Biochemist: The target is a DUF6714 family protein from an unclassified Pseudomonas, possibly just one domain of it.

Target sequence: MNWLEESKSLFATPRPDHFTNYQHCEECFEQDQTLLNSTIDDIGMEELGNPGWDPMCFVEPEGLIYYFPALVRLCLESSEEWSYIGQFLFHISYDGPQNRHVLTFSEAQRDFVVRFLDYLLETRAELISLYGEDDQLFAAIRIWSGQA

Starting minibinder, 93 residues: SRRFLEVVRTFNSPDIQVEVLKYYIDVLIVDTEEERKGMSEEDYEEIMELVEELEEIYDEMVEANNDGDDELIDELIEEADEIFEEADEIRNR

Computed backbone of the complex, before any changes:
């Protein structure tokens, strides 16, 4: 299975004109500029890797769909040296079943998320345990499987 | 696909180990229902009896975790692993 290629197919959408509610405040504007100045293939930990300043925390649901393949790529590239998996899990699990992305993704996109979370459990369990992110993984699995 | 025992032993927290057991029980149920057309009624019934046993172990493991009884948790994990292996044998015959 090529997870990145499948994610690019399932999450293909037109690029939004803006990614955040950019007129709301300075922070929203700056995060919007970061995303406007990036591409799916080039965005990386320089832009996303600070949990306190991750543009994906500011993004509207359409923007997260657009960049979702980049998040998949960063999860797959995660290692003991650096990992995006915890930030990824946060974005798809905050607010529990009322998570904006759970409510917005298509059926096929939700199926992809469930399958990808299963893959992360099977292949990155040790890394997730090392970062103390195991609670977040199982919360995400419950939320996206429809098991409140 | 990794065995239940390998995954559950990756995590040190009993709270998480309870979650792993729940996850694998749910996977077994879903996989068995998807395979039902190619399965004899006898094999399906045997697997569902094993699922009932696993659900009882799950309840015991939740109680053991509430009591902080790590020795019992380890025993329940080994018992669950044997039942998952038995279910796998039925699914592959």
């Amino acid at each position: 299975m090529n997870w990145l290629e499948e994610s690019k197919s399932l999450f293909a959408t037109p690029r939004p004109d803006h990614f955040t509610n950019y007129q709301h405040c300075e922070e929203c504007f700056e995060q919007d500029q970061t995303l406007l100045n990036s591409t799916i293939d080039d965005i990386g930990m320089e832009e996303l890797g600070n949990p306190g300043w991750d543009p994906m925390c500011f993004v509207e649901p359409e923007g997260l769909i657009y960049y979702f393949p980049a998040l998949v790529r960063l999860c797959l590239e995660s290692s003991e040296e650096w990992s995006y998996i915890g930030q990824f899990l946060f974005h798809i699990s905050y607010d529990g079943p009322q998570n904006r992305h759970v409510l917005t993704f298509s059926e096929a996109q939700r199926d992809f998320v469930v399958r990808f979370l299963d893959y992360l459990l099977e292949t990155r369990a040790e890394l997730i345990s090392l970062y103390g992110e195991d609670d977040q993984l199982f919360a995400a699995i419950r939320i996206w499987s429809g098991q409140a | 696909s990794r065995r239940f025992l390998e995954v559950v032993r990756t995590f040190n927290s009993p709270d998480i180990q309870v979650e792993v057991l729940k996850y694998y029980i749910d996977v077994l149920i879903v996989d068995t229902e998807e395979e039902r057309k190619g399965m004899s009624e006898e094999d399906y019934e045997e697997i569902m009896e094993l699922v009932e046993e696993l659900e009882e172990i799950y309840d015991e493991m939740v109680e053991a975790n509430n009591d902080g009884d790590d020795e019992l948790i380890d025993e329940l994990i080994e018992e669950a692993d044997e039942i998952f292996e038995e279910a796998d044998e039925i699914r592959n015959r």

How does it sit?

Structural biologist: Structures and binding changes alike are computed here, with nothing measured at the bench. The binder lies against a helical patch of the target. Its Val7, Thr10 and Phe11 cover the surface around target Leu121 and Ala125, while Phe11, Ile16, Glu19 and Val20 surround target Phe138. Binder Arg2 and Glu19 form salt bridges with target Glu126 and Arg142 respectively, and binder Tyr23 hydrogen-bonds to target Asp118.

Biochemist: Claim: R2W with D26T is predicted to bind better than the starting design. Agree or disagree?

Structural biologist: Disagree; it is expected to bind far worse, with no reliable placement. Besides its salt bridge, loop residue Arg2 hydrogen-bonds to the backbone of target Glu122, while binder Asp26 only grazes target Gln147. Losing a positive charge beside two glutamates may hurt, but the replacements can't be separated.

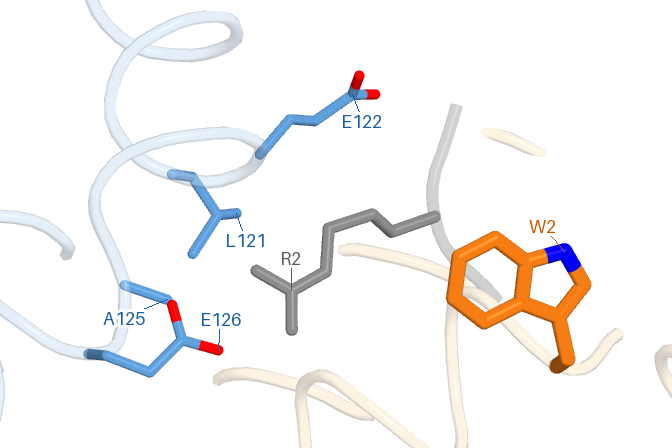
R2W overlaid on the earlier pose near target Glu122 and Glu126, with the old side chain gray, the new orange and target residues blue. Only one of the repeated predictions is pictured each time, with dashes for its possible hydrogen bonds; the text counts only contacts that most of the models share.

Biochemist: Tell me if F11M with I16M compromises predicted binding.

Structural biologist: Yes, severely, and no trustworthy complex emerges. Phe11, in a loop, spans five target residues, and Ile16, in the second helix, rests on target Asp134, Asp135 and Phe138. Flexible methionines may fill that space less well than a ring and a branched chain.

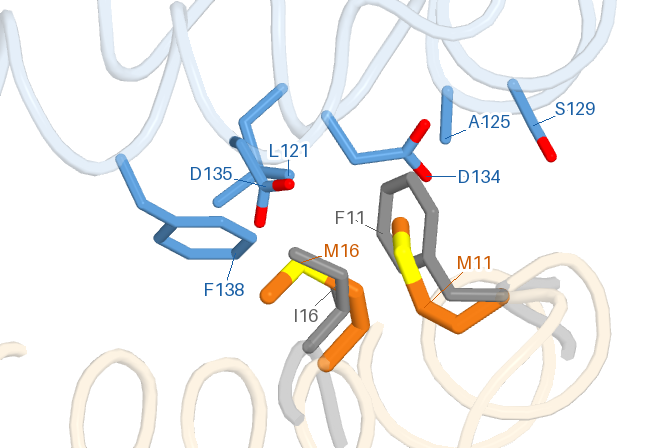
F11M and I16M with target Leu121, Asp134 and Phe138.

Biochemist: Is R3N with Y23H a stronger or weaker predicted binder?

Structural biologist: Stronger, so this design becomes the parent sequence. In the second helix, His23 keeps tyrosine's hydrogen bond to target Asp118 and its packing on Leu121, and adds Ile141. Asn3 brushes target Glu122, where arginine had no lasting contact. Binder Arg2 loses its hydrogen bond and salt bridge, and Phe11 leaves target Phe138. The smaller ring may fit better, though Asn3 could contribute.

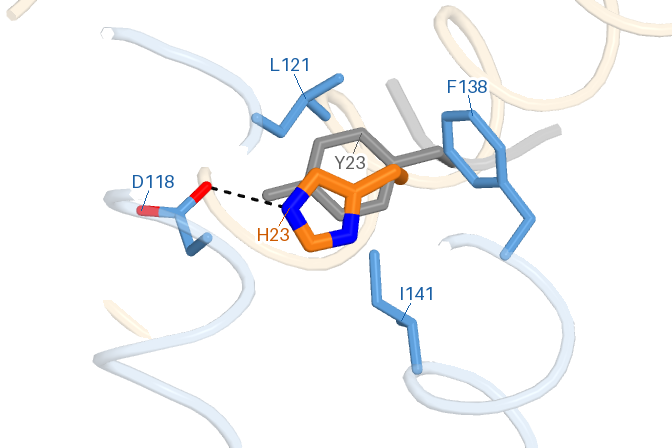
Y23H with target Asp118, Leu121 and Ile141.

Biochemist: Claim: I16M with H23Y is modelled to bind better than the parent sequence. Agree?

Structural biologist: No; it is predicted to be far worse and lacks a dependable pose. Tyrosine gives up the histidine that reaches target Ile141, but it docks well enough in the starting design. That casts suspicion on Met16, now in two designs that can't be placed.

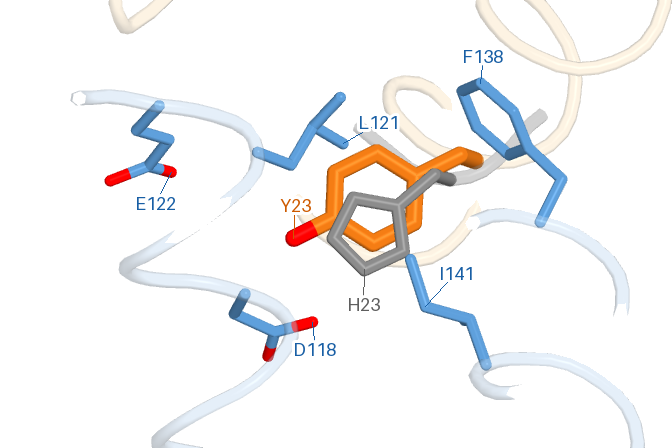
H23Y with target Asp118, Leu121 and Ile141.

Biochemist: Tell me if E19W with D26N compromises binding.

Structural biologist: Yes, heavily in the prediction, which finds no convincing arrangement. Both replacements remove acids from the second helix. In the parent sequence, Glu19 pairs with target Arg142 and Asp26 now hydrogen-bonds to target Gln147. Tryptophan cannot form that salt bridge, a plausible cost.

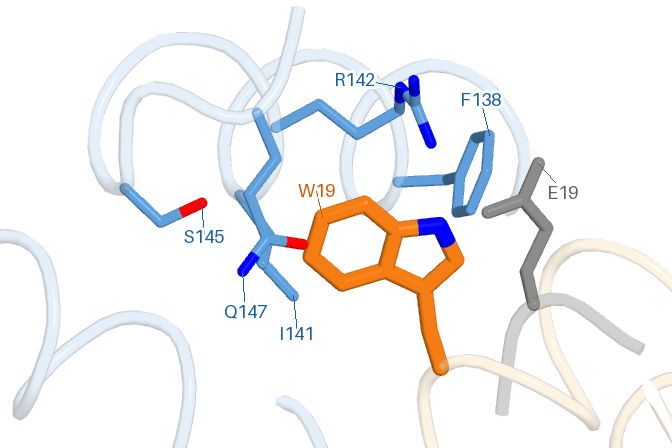
E19W with target Phe138, Arg142 and Gln147.

Biochemist: Is I16A with Y24P stronger or weaker than the parent sequence?

Structural biologist: Predicted to be much weaker, with its position unresolved. Alanine trims the side chain lying against target Phe138. Binder Tyr24 only skims target Leu121 and Glu122, but proline lacks the backbone NH that a helix uses and may distort it.

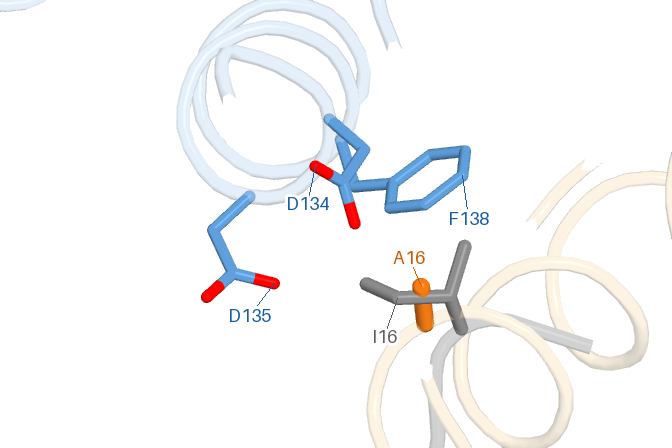
I16A with target Asp134, Asp135 and Phe138.

Biochemist: Claim: S1E with V20P improves predicted binding. Agree or disagree?

Structural biologist: Disagree; it is far worse, again without credible docking. Binder Ser1 lightly touches target Glu122, which could repel a glutamate. Proline replaces a helical valine that leans on target Phe138, risking both packing and helix shape.

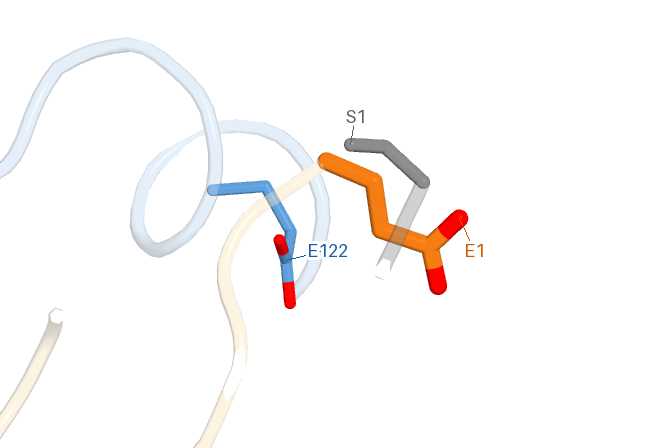
S1E with target Glu122.

Biochemist: Tell me if F11W with E19D compromises binding.

Structural biologist: Yes, predicted binding weakens. Trp11 hydrogen-bonds to the backbone of target Leu121 and trades Ser129 for Ile128 and Leu137. However, binder Val7 and Thr10 lose their packing, perhaps displaced by the larger ring. Asp19 stays on target Phe138 but misses Arg142 and sits near the like-charged Asp135. Binder Arg2 regains its hydrogen bond, apparently too little to compensate.

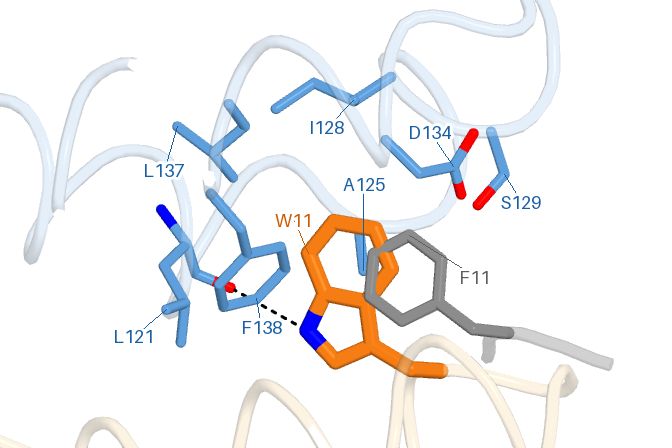
F11W with target Leu121, Ile128 and Leu137.

Biochemist: Is I16L with E19F stronger or weaker?

Structural biologist: Far weaker, as modelled. Leu16 keeps target Asp134 and Phe138 but drops Asp135. Phe19 lies against target Phe138 and Ile141, without the salt bridge. Binder His23 leaves target Asp118 and Ile141 and hydrogen-bonds to Glu122, as does Asn3. The new contacts seem a poor exchange for the original polar pairings.

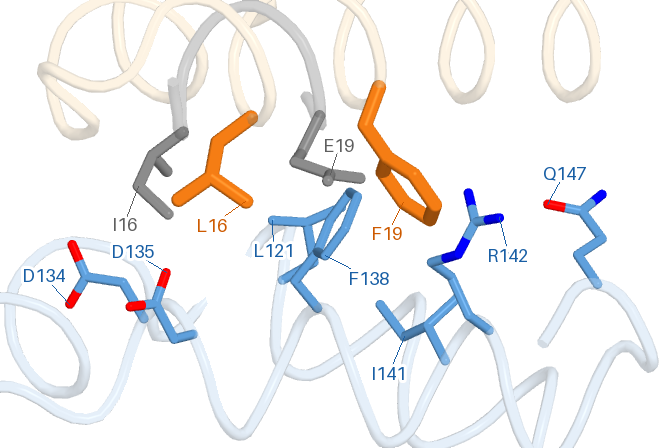
I16L and E19F with target Asp134, Phe138, Ile141 and Arg142.

Biochemist: Claim: N3L with Y24N binds better than the parent sequence. Agree?

Structural biologist: No, it is expected to bind far worse. Binder Asn3 and Tyr24 both graze target Glu122, and neither replacement holds any contact. Such light touches don't explain so large a drop.

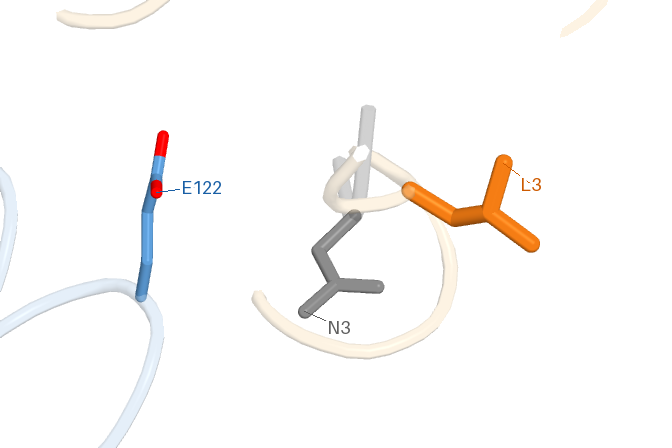
N3L with target Glu122.

Biochemist: Tell me if E19L with D26F compromises binding.

Structural biologist: Yes, predicted binding falls sharply, and the binder sits elsewhere. Leu19 meets target Pro51, Cys57, Gln87 and Phe90, while Phe26 meets target Cys28 and Phe58. Hydrophobic side chains can't reproduce the polar links to target Arg142 and Gln147, which may help specify the site.

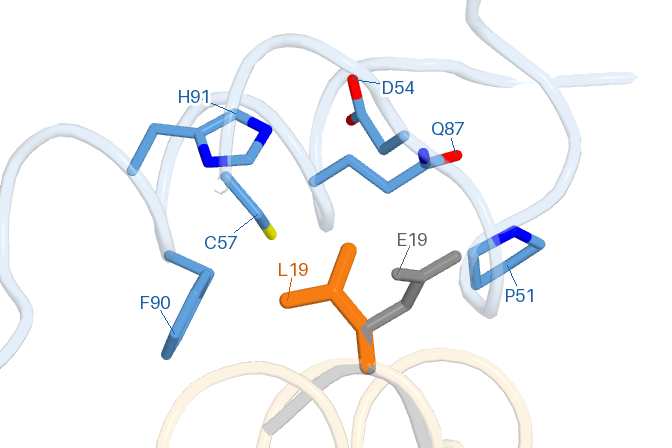
E19L near target Pro51, Cys57, Gln87 and Phe90, with the parent binder overlaid on the variant's pose.

Biochemist: Is E6K with E19D stronger or weaker?

Structural biologist: Stronger by prediction, and it becomes the parent sequence. This time Asp19 keeps both target Phe138 and the Arg142 salt bridge, so its placement seems to depend on the accompanying replacement. Binder Tyr24 and the backbone of Asn3 gain hydrogen bonds to target Glu122. Position 6, in the first helix, makes no persistent contact before or after, though lysine may suit this acidic surface at a distance. Neither replacement earns sole credit.

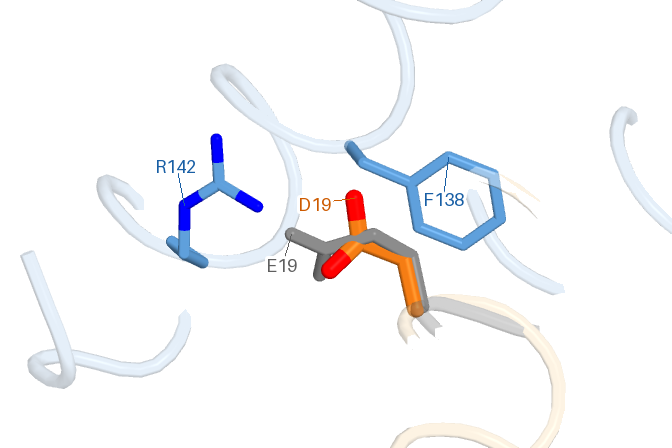
E19D with target Phe138 and Arg142.

Biochemist: Claim: N3G with V20E binds better than the parent sequence. Agree or disagree?

Structural biologist: Disagree; it is predicted to be far worse, with no settled pose. Glycine may loosen the loop that hydrogen-bonds to target Glu122, and glutamate puts a charge where valine covers target Phe138.

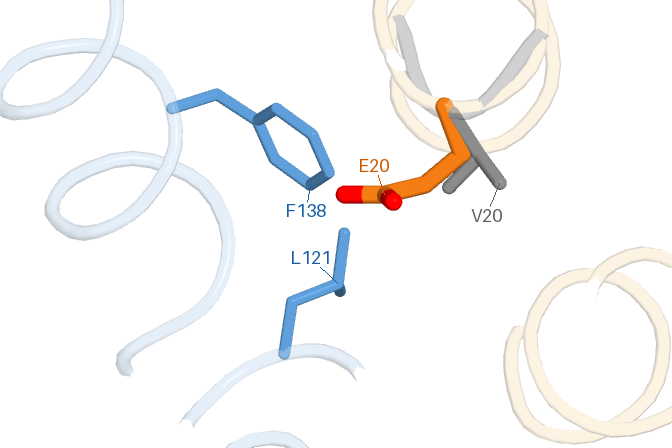
V20E overlaid on the earlier pose, with target Leu121 and Phe138.

Biochemist: Tell me if D26N with E82A compromises binding.

Structural biologist: Yes, it is computed to be weaker. Asn26 loses the hydrogen bond to target Gln147, and binder Arg2 slips off target Glu122. Position 82, in the fourth helix, stays clear of the target either way, so any effect there is probably indirect.

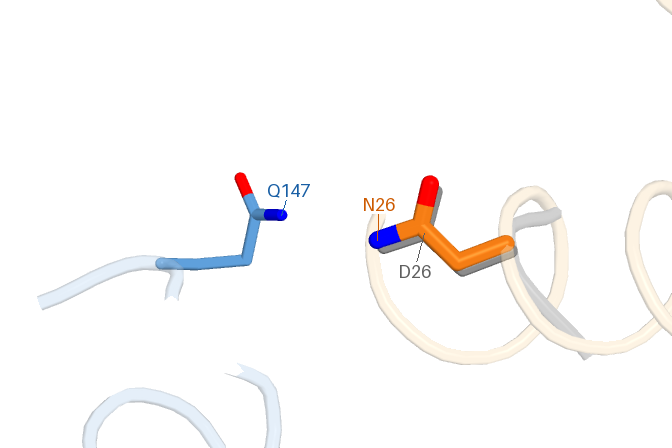
D26N with target Gln147.

Biochemist: Is D26N with E34A stronger or weaker?

Structural biologist: Weaker in the prediction. Here Asn26 keeps the bond to target Gln147, and position 34, farther along the second helix, makes no regular contact as either residue. The contacts don't explain the loss. The acid's charge at 26 may matter, but D26N never appears alone.

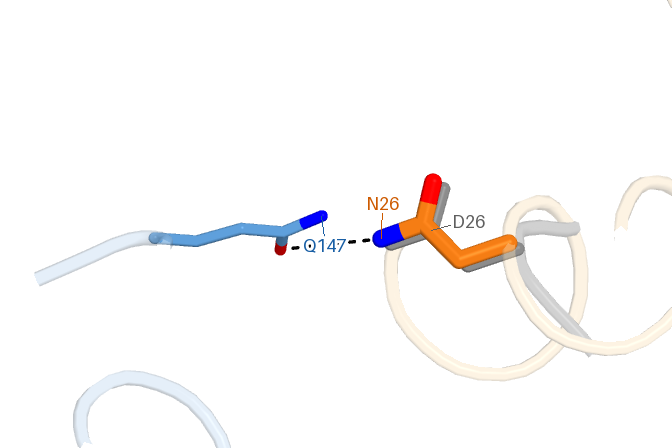
D26N beside target Gln147.

Biochemist: Which design comes out best, and what does this target want?

Structural biologist: The one carrying R3N, E6K, E19D and Y23H. It has a confidently modelled interface and is predicted to bind far better than the start.

Final sequence: SRNFLKVVRTFNSPDIQVDVLKHYIDVLIVDTEEERKGMSEEDYEEIMELVEELEEIYDEMVEANNDGDDELIDELIEEADEIFEEADEIRNR

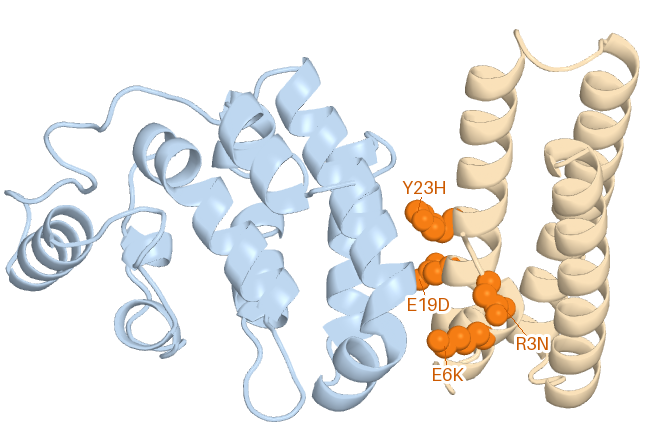
The whole final complex, with the target pale blue, the binder pale orange and side chains that differ from the start as orange spheres.

Structural biologist: The predictions favor a snug hydrophobic center: binder Val7, Thr10 and Phe11 over target Leu121 and Ala125, and branched Ile16 and Val20 against target Phe138. Around it, they favor an acid at binder position 19 for target Arg142, histidine at 23 for target Asp118 and Ile141, and aspartate at 26 for target Gln147. Binder Asn3 and Tyr24 supply hydrogen bonds to target Glu122, and Arg2 ends up paired with target Asp118.

They disfavor proline in the second helix, hydrophobic residues in place of its interface acids, a charge at 20, and reshaping Phe11 or Ile16. Because every replacement comes with a partner, each of these preferences remains an inference.